# Mutational analysis of a minibinder against a carrier domain-containing protein

The target was a carrier domain-containing protein from Bacteroidota.

Target sequence: MEQVKDKQFLLDYIKTEFLSNTEIEGFNEDTPLVSSRIMDSISTIQLVDFIEKEFEVEFFHHEVDQENLDSVNLMWEFIKSKKQ

Starting binder sequence: SFLDAFKEYWEKYKGDVKDFSREELEELFPFLRVYIRLLISAGNKRKARELFKELEEIVEIVEDPELKEAFKEMIEEQRKRFKNQ

Predicted complex (target, then binder):
């Protein structure tokens, strides 16, 4: 059975891969990740790669920005917009 | 911008790639895949051509056959995209 690739799947990935060594309290879908400097540029590009592969979407160069990547909710809205 | 940050990162570390472990090269792969694609998306043909040459040099130094093949496949895919611009 294929795993459901929803917002929770994305949230869990980020928590596991980027936040496991971080003492962050109350991580949720609105937690700022880029503007807070929790994620640096390299982590961000790894996350872009993950999103593109798992959700089968592509970022244009100008779409790789805080407006699309600063929280799980923002990432999810971007993903939904690309799948229409 | 993130693209400028990616450029600065690559310019800083590209000279060290010959000393990278297999694990470090595996971690570098997703960065390079996204970086080359974003350069093509931005229409930066000069920088894209330069990066293609650097990617080909990486292929020559990668010892692991599966990783070498992954780099070759990625390069070919991005070259098709570049030609279609």
């Amino acid at each position: 059975m294929e795993q459901v690739k929803d917002k929770q799947f994305l949230l869990d990935y980020i928590k596991t891969e980027f936040l496991s060594n971080t003492e962050i309290e109350g991580f949720n879908e609105d937690t700022p990740l880029v503007s807070s400097r929790i994620m640096d540029s390299i982590s961000t590009i790894q996350l872009v790669d993950f999103i593109e592969k798992e959700f089968e979407v592509e970022f244009f160069h100008h779409e790789v920005d805080q407006e699309n990547l600063d929280s799980v909710n923002l990432m999810w809205e971007f993903i939904k917009s690309k799948k229409q | 911008s993130f693209l400028d940050a990616f450029k600065e990162y690559w310019e800083k570390y590209k000279g060290d790639v010959k000393d990278f472990s297999r694990e470090e090269l595996e971690e570098l792969f997703p960065f390079l895949r996204v970086y080359i694609r974003l350069l093509i998306s931005a229409g930066n043909k000069r920088k894209a051509r330069e990066l293609f040459k650097e990617l080909e040099e990486i292929v020559e130094i990668v010892e692991d056959p599966e990783l070498k093949e992954a780099f070759k496949e990625m390069i070919e895919e991005q070259r098709k995209r570049f030609k279609n611009q």

All structures and binding effects described here were inferred by computation, not measured.

## Helix 1 and the supporting scaffold

The first trial combined A5→Q and F6→L in binder helix 1. A5 had grazed target S41, while F6 had rested against target S41, I45 and V64. The pair was predicted to be affinity-reducing. Q5 hydrogen-bonded to target S41, L6 retained only I45, and binder F2 lost target V34. Either mutation could have been responsible, and the starting design remained the reference.

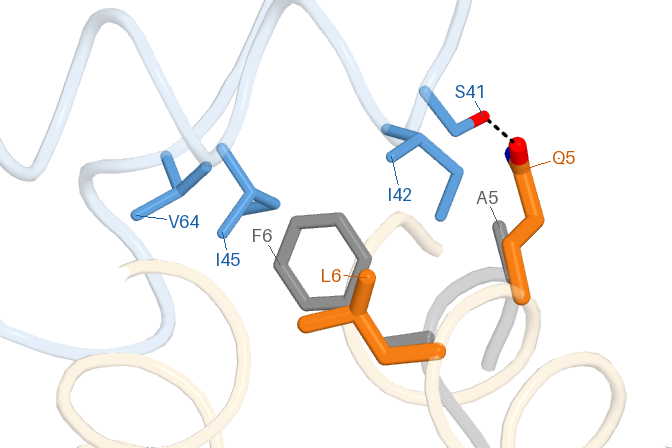
F6→L and A5→Q near target S41, I42, I45 and V64, with old side chains gray, new ones orange and target residues blue. These views use one predicted model apiece and draw its polar contacts as dashes; the text goes by what most predictions agree on, which may be fewer bonds.

F52→L altered a helix 3 residue with no stable target contact. It was expected to leave binding essentially as it was. Leucine made no lasting contact either, which probably explained the indifference, and it was not retained.

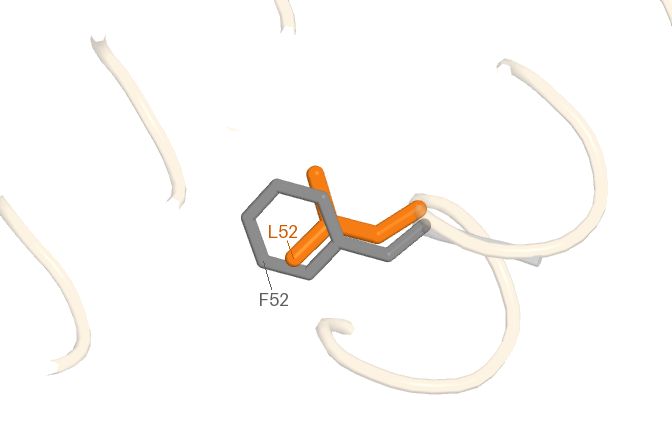
F52→L, with no target residue near enough to be drawn.

## Helix 2 and its neighbours

The next trial paired Y35→F with R37→N. Y35 had skimmed target I45, whereas R37 had formed a salt bridge with target E52 and a hydrogen bond to the F59 backbone. With both installed, the binder was predicted to be far inferior. F35 still skimmed I45, N37 scarcely reached the target, and binder F2 lost target V34. Losing arginine's reach and charge was a plausible cause, though not one tested separately here.

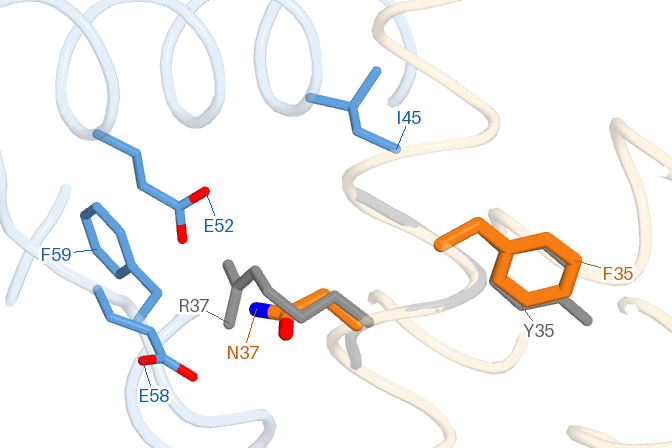
R37→N and Y35→F beside target I45, E52, E58 and F59.

Y35→W changed the same marginal neighbour of target I45, while R81→S replaced a helix 4 residue salt-bridged to target E58. So modified, the binder was modelled to engage the target far less readily. W35 stayed marginal and S81 made no stable contact; binder V34 lost target V48, and binder S41 lost its backbone hydrogen bond to target H61. Added bulk, lost charge or both may have been responsible.

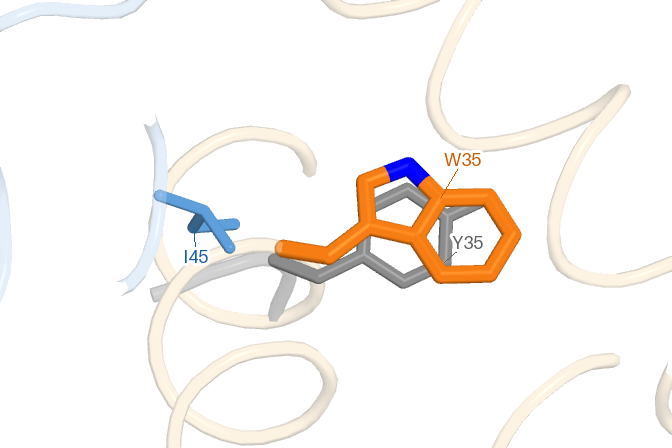
Y35→W beside target I45.

L38→F enlarged a residue seated against target H61 and V64. In the modelled complex, this was an affinity-reducing change. The ring additionally reached target F59 and F60, but the backbone-mediated hydrogen bonds between binder S41 and target H61 disappeared. The extra bulk seemed to gain surface at the expense of neighbouring geometry.

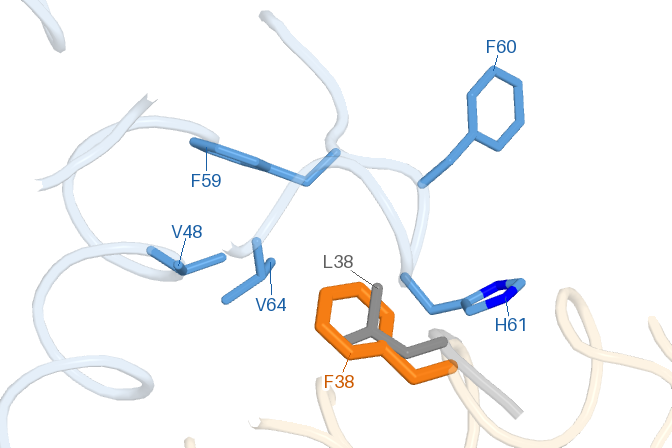
L38→F among target V48, F59, F60, H61 and V64.

Binder S41, which had nestled against target H61 and hydrogen-bonded to it, was then mutated. S41→T was expected to weaken binding. Threonine kept only a glancing contact, suggesting that its branched side chain hindered a close approach to the histidine.

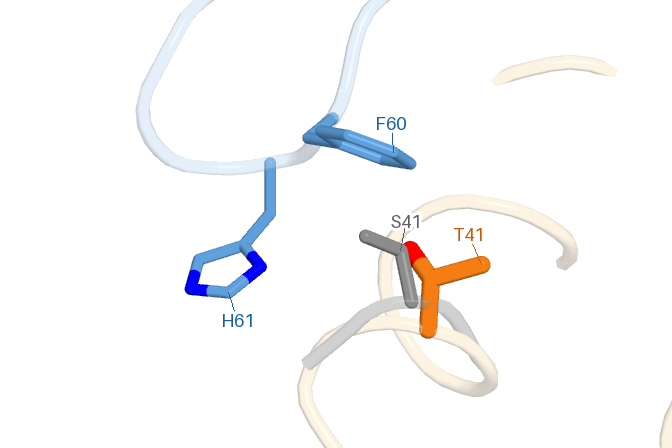
Binder S41→T beside target F60 and H61.

V34→L and R37→S followed together. Binder V34 had sat against target I45, V48 and D49, and R37 had held target E52 and F59. With these installed, the binder was predicted to be markedly inferior. It could not be placed reliably on the target, so no new contacts were available to separate crowding by leucine from loss of the arginine.

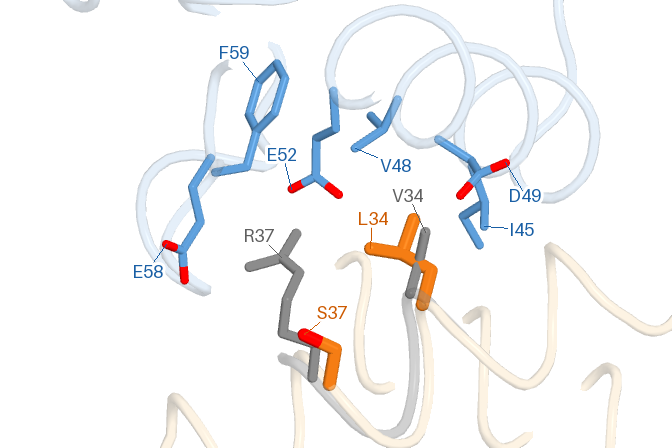
V34→L and R37→S with target I45, V48, D49, E52, E58 and F59.

L3→Y was combined with R33→E. L3 had brushed target H61, while R33 had formed salt bridges with target D49 and E52, close to K53. The binder was now computed to bind much less readily. Its position on the target became uncertain. Repulsion between glutamate and the acidic pair was a reasonable explanation, although the tyrosine may have contributed.

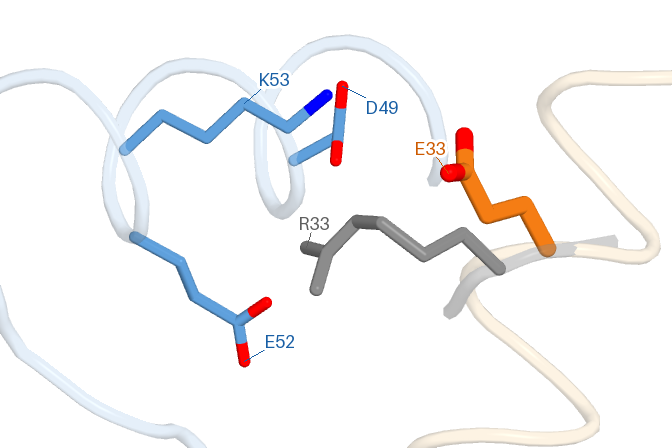
R33→E facing target D49, E52 and K53.

## The hydrophobic face of helices 1 and 2

F2→W and F31→H replaced phenylalanines that had covered target V34, T44, V64 and D65, and target I42 and I45, respectively. The variant was predicted to be strongly affinity-reducing. Both new residues kept those partners, W2 added target S41, and H31 hydrogen-bonded to the target I42 backbone, while binder F6 lost target S41. These contacts explained the decline poorly; an oversized indole or a partly buried polar histidine might have been costly.

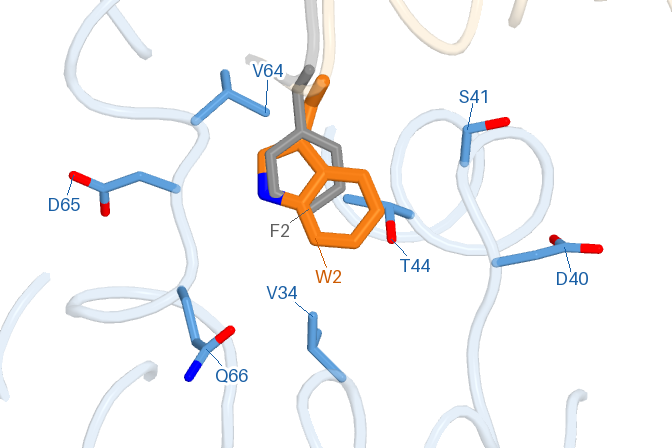
F2→W near target V34, S41, T44, V64 and D65.

L38→A shortened the leucine lying against target H61 and V64. It was expected to weaken binding severely. No dependable arrangement of the complex emerged. Together with the phenylalanine result, this suggested that the site needed a hydrophobic side chain of intermediate size.

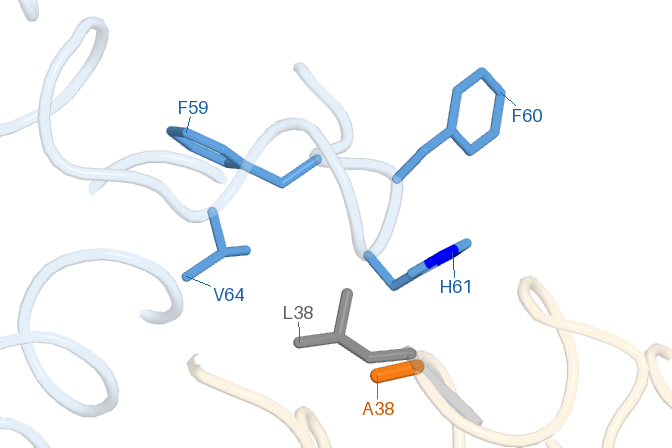
L38→A beside target F59, F60, H61 and V64.

F6→A removed the ring contacting target S41, I45 and V64, and Y13→E changed a residue without stable target contacts. With both installed, the binder was predicted to be superior, and it became the reference. A6 only grazed target I42 and I45, and E13 remained unengaged. The backbone of binder E27 gained a hydrogen bond to target Q46, while R33 settled against target K53 and lost its salt bridge to E52. Helix 2 may have reseated favourably, but neither mutation could be credited alone.

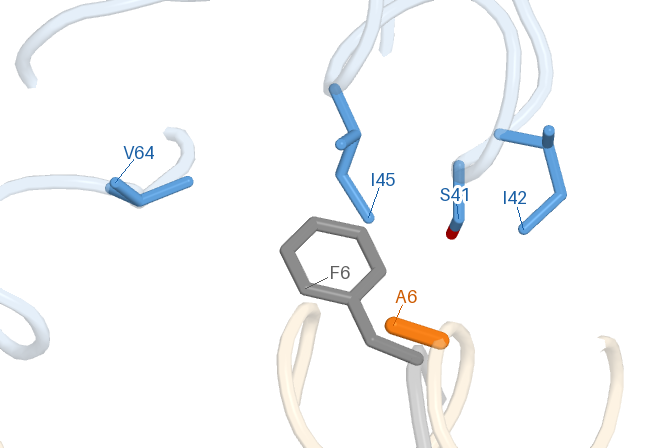
F6→A near target S41, I42, I45 and V64.

On this new reference, P30→I and L38→K replaced residues touching target D49, and target H61 and V64, respectively. The resulting binder was modelled to bind far less readily. Its placement was unresolved. A charge at the leucine's largely nonpolar site may have been harmful, as may the loss of proline.

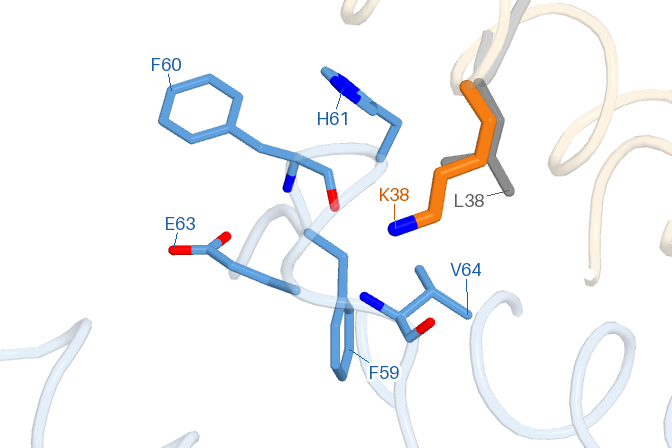
L38→K, with the variant laid onto the earlier design's pose, near target F59, F60, H61, E63 and V64.

Binder V34→I slightly enlarged the side chain facing target I45, V48 and D49. The change was computed to be affinity-enhancing and was carried into the reference. Isoleucine kept the same partners, and binder R33 regained its salt bridge with target E52. The added carbon probably filled the site better while preserving valine's β-branched shape.

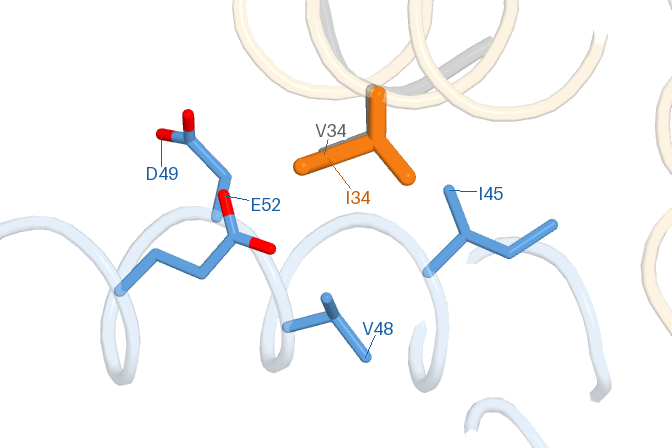
V34→I against target I45, V48, D49 and E52.

## The target's acidic patch and H61

In the updated reference, R37 formed salt bridges with target E52 and E58 and hydrogen-bonded to the F59 backbone. R37→Y was expected to weaken binding greatly. Tyrosine instead leaned on target F59 and H61, while binder E27 lost target Q46 and binder F31 lost target I42 and I45. Aromatic contact apparently could not replace a long, positively charged side chain.

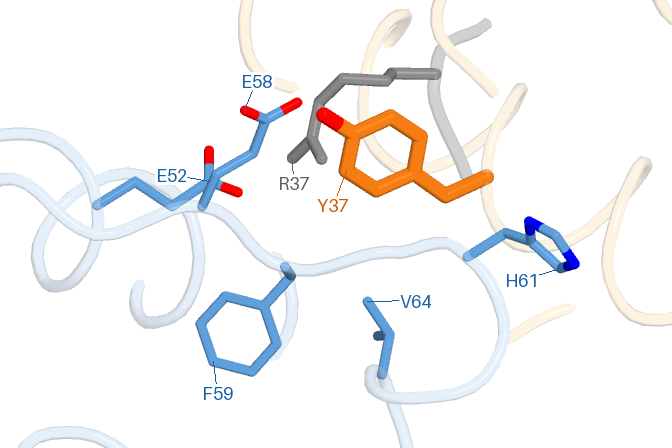
R37→Y, with the old binder laid onto the new pose, near target E52, E58, F59, H61 and V64.

P30→I was next tried alone, at the position adjoining target D49. With it installed, the binder was predicted to be much inferior. Isoleucine still met D49, but binder F2, E27 and R33 lost target D65, Q46 and K53, respectively. These scattered losses suggested that proline's compactness or backbone constraint helped seat the binder.

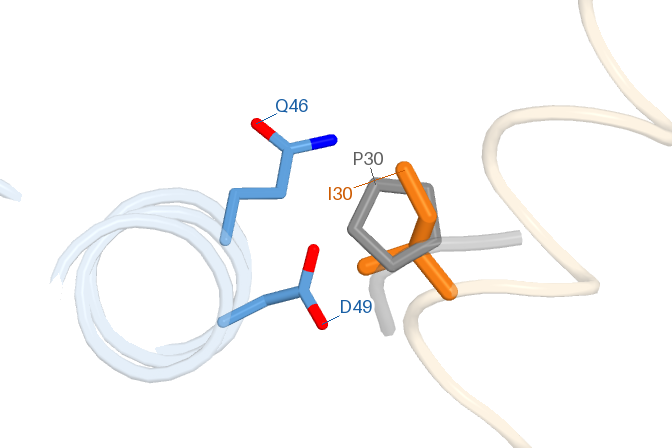
P30→I beside target Q46 and D49.

Y35→F was paired with S41→D. Y35 had no persistent contact in this reference, whereas binder S41 still hydrogen-bonded to target H61. The binder was computed to bind about as before, and the reference was kept. F35 remained unengaged, and binder P30 gained target Q46. D41 lost the hydrogen bonds and lay near the like-charged target E58, yet stayed against H61. Given the threonine result, close fit may have mattered more here than hydrogen bonding.

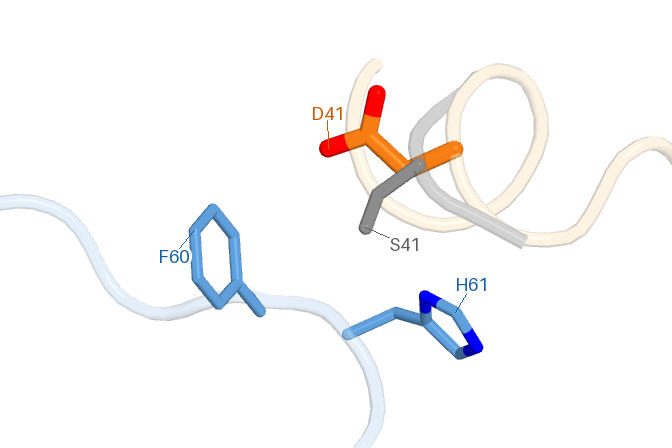
Binder S41→D beside target F60 and H61.

## The interface as a whole

The best design carried F6→A, Y13→E and V34→I, and was predicted to bind far better than the starting design, with a confidently modelled interface.

Final binder sequence: SFLDAAKEYWEKEKGDVKDFSREELEELFPFLRIYIRLLISAGNKRKARELFKELEEIVEIVEDPELKEAFKEMIEEQRKRFKNQ

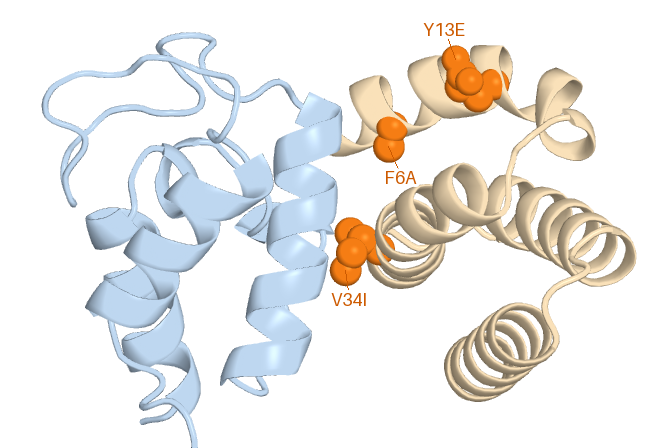
The final complex, with the target pale blue, the binder pale orange and side chains differing from the start as orange spheres.

The predictions favoured an interface carried by binder helix 2, with closely fitted aliphatic side chains: isoleucine at 34 against target I45, V48 and D49, and leucine at 38 against target H61 and V64. They also favoured proline at 30, a small residue without β-branching at 41, and arginine at 37 to reach target E52, E58 and the F59 backbone.

Paired mutations gave less direct support for arginines at binder positions 33 and 81 opposite the target's acidic residues, phenylalanines at 2 and 31 over its hydrophobic surface, and alanine at 6 together with glutamate at 13. The predictions argued against shrinking or enlarging L38, replacing P30, placing threonine at 41, and removing or reversing positive charge opposite the acidic patch. Bulkier residues that merely reached more of the target did not ensure better predicted binding.